Side chains at the interface of a minibinder and Immunity protein 50

Our target is Immunity protein 50, taken here as this sequence: MWFEHAMGSEKIKFMFNNEFSLESIQLESFKLHYHSTLQLHFLCKLIPGVFPAKWKKEKFNAISLVLSLGDILSFEVKGNEVGFICSPDVITSKEKSSINIVNNDFHLQCESRFLTIEGITPYIDERWD

Our starting design is a minibinder of 93 residues: GSVTLEIYVDQSPEELAQAKEIAADDYGAEPVEEFPDGSFIVLNGDDPIYFFADGNIEVDQNFKAIEDAPNLLWDVYSKLPIVLFFRYERDEN

Predicted complex (target, then binder):
Amino acid sequence: MWFEHAMGSEKIKFMFNNEFSLESIQLESFKLHYHSTLQLHFLCKLIPGVFPAKWKKEKFNAISLVLSLGDILSFEVKGNEVGFICSPDVITSKEKSSINIVNNDFHLQCESRFLTIEGITPYIDERWD
Amino acid sequence: GSVTLEIYVDQSPEELAQAKEIAADDYGAEPVEEFPDGSFIVLNGDDPIYFFADGNIEVDQNFKAIEDAPNLLWDVYSKLPIVLFFRYERDEN
Repeated sequence: MWFEHAMGSEKIKFMFNNEFSLESIQLESFKLHYHSTLQLHFLCKLIPGVFPAKWKKEKFNAISLVLSLGDILSFEVKGNEVGFICSPDVITSKEKSSINIVNNDFHLQCESRFLTIEGITPYIDERWD
Repeated sequence: GSVTLEIYVDQSPEELAQAKEIAADDYGAEPVEEFPDGSFIVLNGDDPIYFFADGNIEVDQNFKAIEDAPNLLWDVYSKLPIVLFFRYERDEN
């Protein structure tokens, strides 16, 4: 499980019964923040089996997933554009976490001490039907 | 600890000039110095970014400059059909 040692992984347990694949999700953006943090935003065509009652009043066909890699040890990117569909390779452990994203000429690799699932929220995207 | 940032862009002189215009016009990073070979320096806030004609881009080796520059550079070069490369590493000792 990619999220086994992630902070905030209880969100995946409760909403997805620990069934959350990162296959074929959209990389919307990434940003470096001070204090050596990388934040990544993904749009995922996934519907949770259990979700807050307030989501029932909203139309949604996808979720927004925000990950942060904290206390970066290394970060490398090559490319000029995001927005593509990819299958990020995420590994978490007690000591280190990593993410690797490849799409054509784009690649991004980050190694950090921590990975945090910052949020999982409902999203409607007309491109994902 | 220390950090290092390597930045490289494989760009033509015309693309270097376009990057200069985008940085100034879209992000307020006006050139503070320009050189005959097309190289130039902009300020990203108070921190200089050095754009060299050979494709190297340099920043001062302090945490603020190193962490701020990749965001501006990604924004600028994502408006051009040019591959940007950067690598950030942190030395814990």

Every structure and every outcome that follows is a computational prediction, with nothing measured.

The site is a group of target strands and their neighboring loops. The binder's sixth strand pairs, backbone to backbone, with target L73, F75, V77 and G79. Alongside it, the binder's second helix lies across target F30, K31 and L32, between the loops holding target S36 and N80. We compare each variant with the parent, meaning the best design so far.

We begin with P81G+F85Y, which is predicted to boost binding greatly. In the binder's loop, P81 only grazes target N80, whereas glycine makes a backbone hydrogen bond to it. Binder S78 also gains a bond to that residue, as binder L80 and I82 lose theirs. On the strand, Y85 keeps the ring packing against target E76 and K78 and adds a hydrogen bond to E76. Loop flexibility and the new hydroxyl may both help, but we cannot separate them here. This variant becomes the parent.

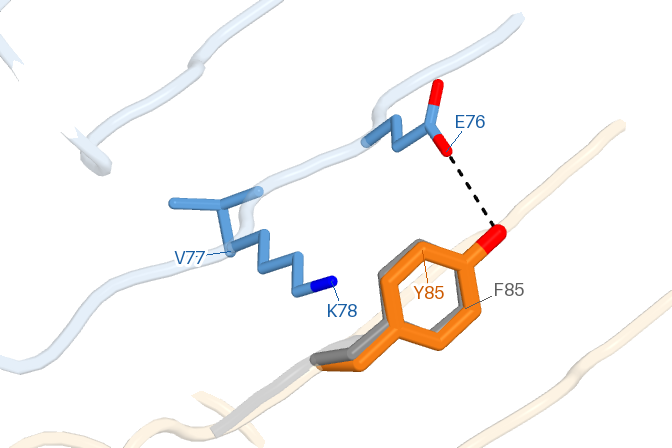
F85Y, with the old side chain in gray, the new one in orange, and target E76, V77 and K78 in blue. Each close-up shows one of several predicted models, with close polar atoms joined by dashes; the text follows the consensus of the predictions, so the two can differ.

Y85N is predicted to diminish binding. Asparagine still rests against target K78, but loses both the packing and the hydrogen bond with target E76. It is probably too short to span the two as tyrosine does, so we keep Y85.

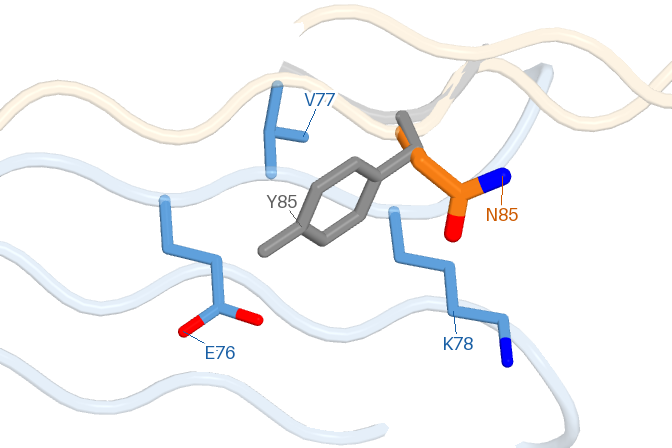
Y85N beside target E76, V77 and K78.

With I82T+L84Q, predicted binding diminishes sharply. Binder position 82 still only brushes target G79 and N80, and position 84 keeps its backbone bond to G79. Nearby packing shifts, with binder F86 trading target F75 for V77. The mutated residues' own contacts don't explain the loss; perhaps replacing two hydrophobic side chains with polar ones unsettles the start of the strand. The parent stays.

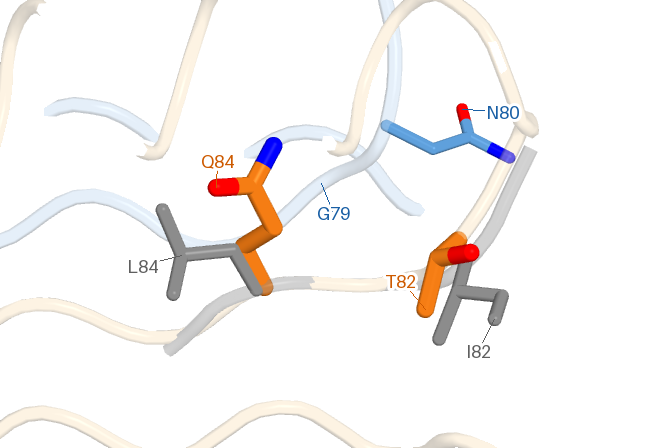
I82T+L84Q near target G79 and N80.

On the helix, P70F is predicted to boost binding. Proline touches only target L32, while phenylalanine reaches target F30, L32, F75 and V77. The ring appears to fill a hydrophobic patch that proline leaves largely uncovered, and removing a proline may also suit the helix. We carry F70 forward.

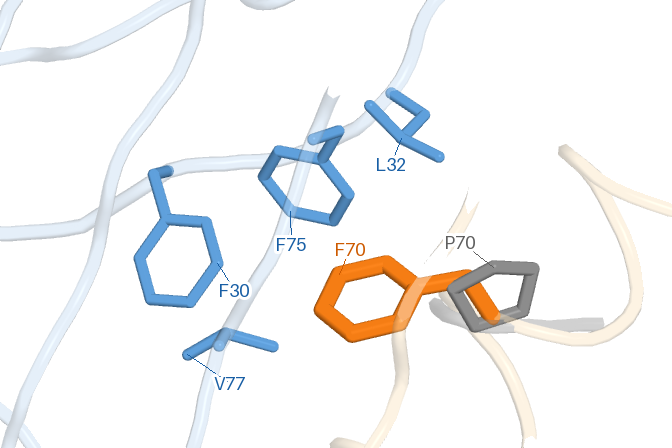
P70F among target F30, L32, F75 and V77.

Y77A+G81A+Y88L leaves predicted binding about the same. Binder position 77 hardly meets target N80 either way, and A81 preserves glycine's backbone bond to it. Binder L88 gives up tyrosine's packing on target I72 but stays paired with target F75. The surviving backbone bonds may explain the tolerance. None of these mutations is kept.

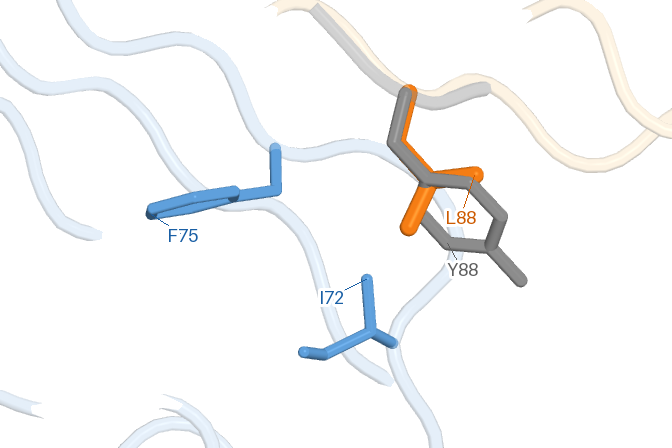
Y88L with target I72 and F75.

For W74Y+S78E+L84W, the prediction is greatly diminished binding. Binder W74 spreads over target F30, G79, N80, E81 and F106, and tyrosine retains only F30. Binder E78 touches target N80 but loses serine's hydrogen bond to its backbone, while binder W84 adds a bond to target G79. Losing the broad indole ring at 74 is a plausible cause, though this variant doesn't isolate it. We stay with the parent.

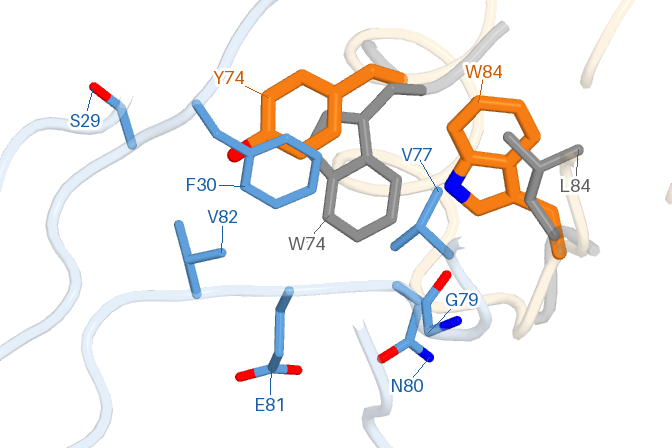
W74Y and L84W with target S29, F30, V77 and G79 through V82.

E67H+R87T+Y88M is predicted to diminish binding. On the helix, H67 exchanges glutamate's bond to the backbone of target S36 for one to the backbone of target H33, and leaves target Y34. On the strand, T87 still touches target E76, but M88 loses the packing on target I72. Binder Y85 also loses its hydrogen bond to E76. Several small losses may add up, and we set the variant aside.

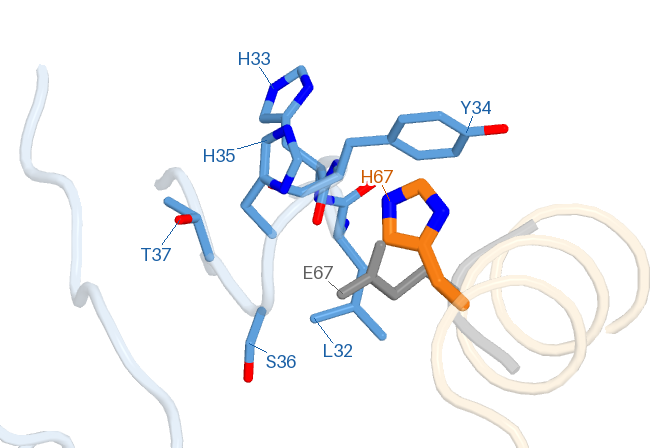
E67H beside target L32 through T37.

Modelled binding diminishes with F70Y+E89D, so the parent stands. Binder Y70 meets the same target residues as phenylalanine, and binder position 89 stays at the fringe of target L73 and S74. The contacts offer no explanation. One possibility is the cost of burying a hydroxyl in a hydrophobic patch; another is that aspartate suits a strand less well than glutamate.

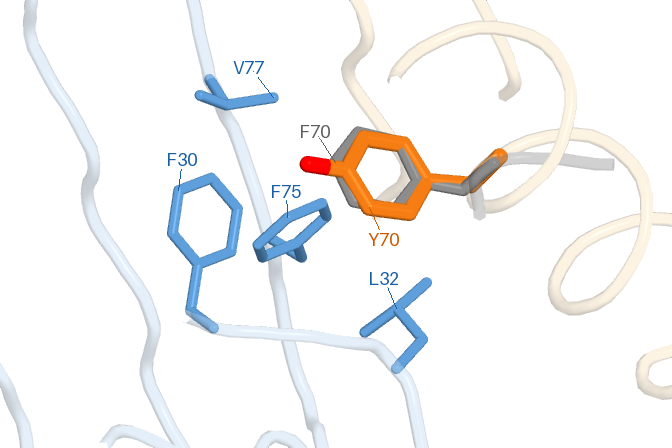
F70Y among target F30, L32, F75 and V77.

L84V makes little difference to predicted binding and is not adopted. Both residues hold target G79 through the backbone, which suggests that a smaller hydrophobic side chain serves about as well here.

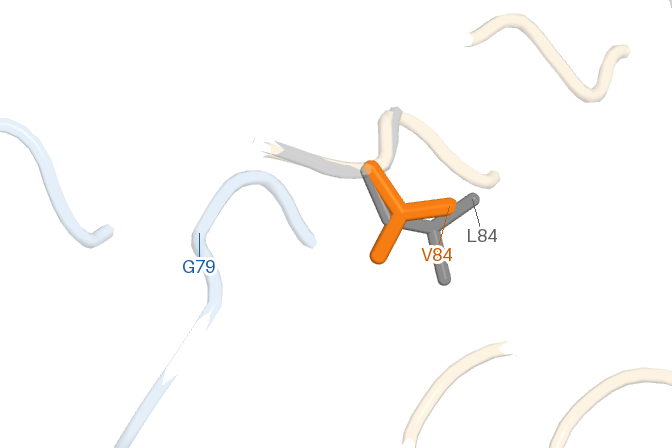
L84V opposite target G79.

Next comes E67A+L84F+R90Y, predicted to boost binding. Binder A67 keeps touching target L32 but loses target Y34 and the bond to target S36. Binder F84 stays paired with target G79. Binder Y90 stays paired with target L73, while giving up arginine's salt bridge to target D71 and its bond to target I72. Elsewhere, binder F63, N71 and F86 gain packing on target S36, K31 and L32, respectively. A closer fit may outweigh the lost polar contacts, though no single mutation can take the credit. All three enter the parent.

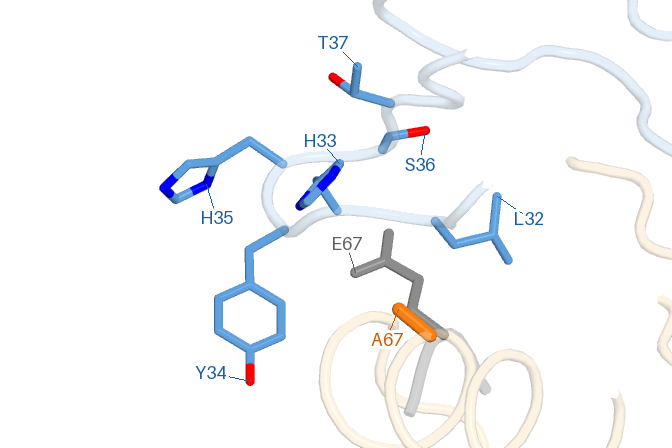
E67A beside target L32 through T37.

A67E+F70L is predicted to diminish binding. Glutamate recovers its bond to the backbone of target S36, but leucine reaches only target L32 and F75, letting go of F30 and V77. Binder N71 also slips off target K31. Poorer coverage of the hydrophobic patch is a likely cost, and the glutamate may contribute too. We retain A67 and F70.

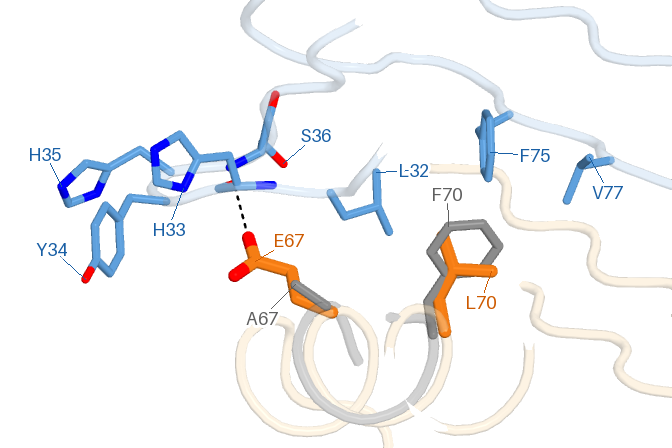
A67E+F70L with target L32 through S36, F75 and V77.

Predicted binding holds roughly steady with F63Y+S78N. On the helix, Y63 gains hydrogen bonds to the backbone of target H33 and T37 but loses phenylalanine's contact with target L32, which may be an even trade. Binder N78 bonds to the backbone of target N80, as serine does. The parent is unchanged.

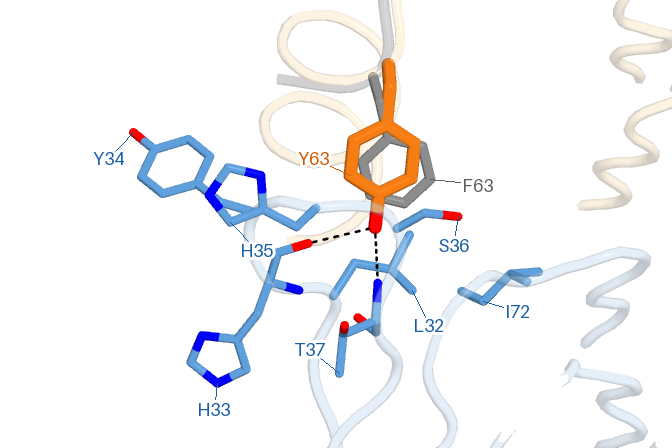
F63Y with target L32 through T37 and I72.

K64E is predicted neither to boost nor to diminish binding appreciably. Both side chains lie against target Y34, so this helix contact seems indifferent to the sign of the charge. Lysine stays.

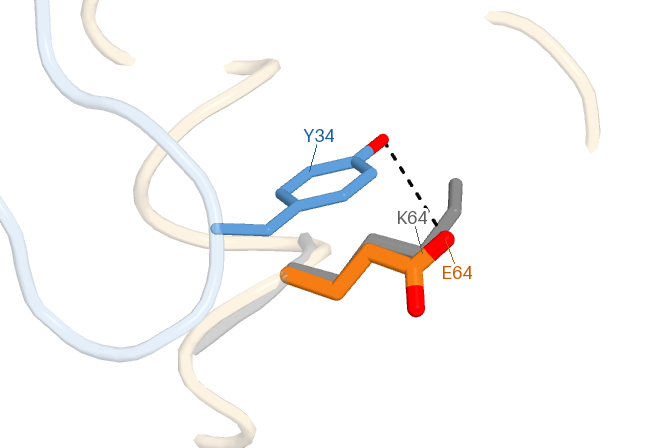
K64E next to target Y34.

With D68A+S78T, expected binding stays level, and neither mutation is kept. Binder D68 only skims target Y34, so alanine has little contact to lose. Binder T78, with a hydroxyl like serine's, maintains the bond to the backbone of target N80.

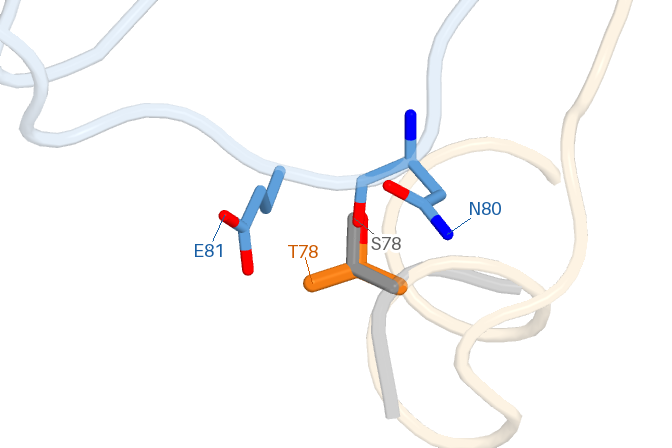
S78T near target N80 and E81.

V83P has essentially no effect on predicted binding. In the binder's loop, valine leans on target K78, whereas proline only grazes target G79 and N80. That packing appears dispensable, although the parent keeps its valine.

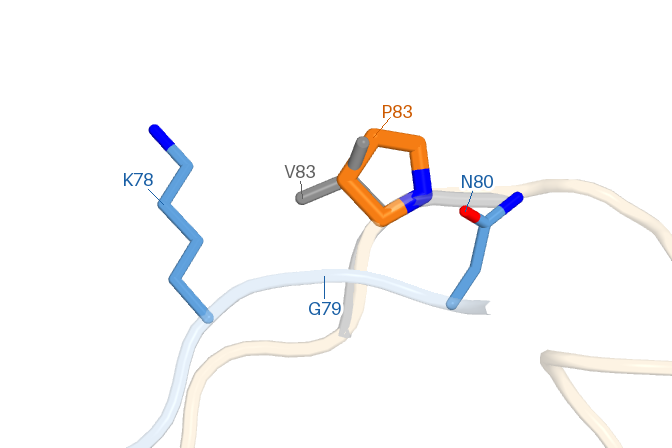
V83P beside target K78, G79 and N80.

S78T+V83T+R87F comes out about even with the parent in predicted binding. Binder T78 keeps the bond to target N80 and adds packing there, and binder T83 touches target G79 as well as K78. Binder F87 rests on target E76, as arginine does. The existing contacts survive, the extra ones bring no evident gain, and the variant is not adopted.

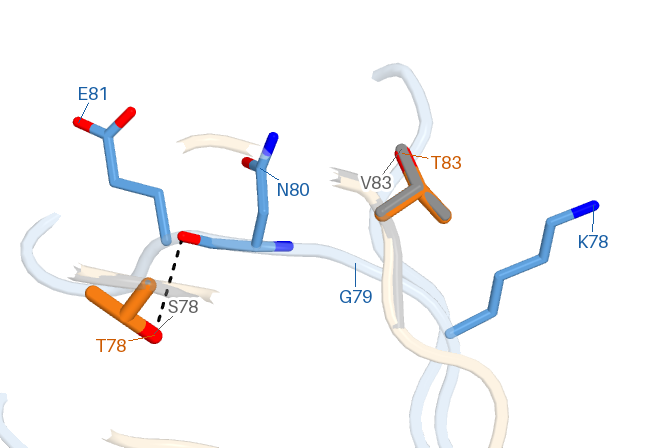
S78T and V83T with target K78 through E81.

The best design overall therefore carries E67A+P70F+P81G+L84F+F85Y+R90Y. Together these mutations are predicted to boost binding greatly over the start, and the interface is modelled with confidence.

Here is its sequence: GSVTLEIYVDQSPEELAQAKEIAADDYGAEPVEEFPDGSFIVLNGDDPIYFFADGNIEVDQNFKAIADAFNLLWDVYSKLGIVFYFRYEYDEN

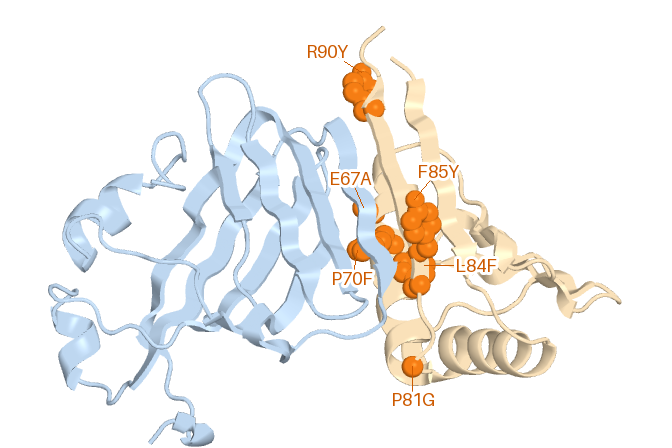
The whole final complex, with the target in pale blue, the binder in pale orange, and side chains that differ from the start as orange spheres.

So what does this target want from a binder? The predictions favor a paired strand with an aromatic helix face beside it. Binder positions 84, 86, 88 and 90 supply the backbone pairing. Along that strand, binder Y85 offers both a ring and a hydrogen bond to target E76, and binder F86 covers target L32 and F75. Position 84 accommodates leucine, valine or phenylalanine.

On the helix, the predictions favor phenylalanine at 70, over target F30, L32, F75 and V77. The best designs also keep the broad tryptophan at 74, and meet target N80 with a small hydrogen bond donor at 78 and glycine or alanine at 81. Binder positions 64, 68 and 83 appear more forgiving.

The clearest things to avoid are proline at 70 and a short asparagine at 85. With less certainty, because the mutations come in combinations, the predictions also argue against leucine or tyrosine at 70, a smaller ring at 74, and polar side chains at both 82 and 84.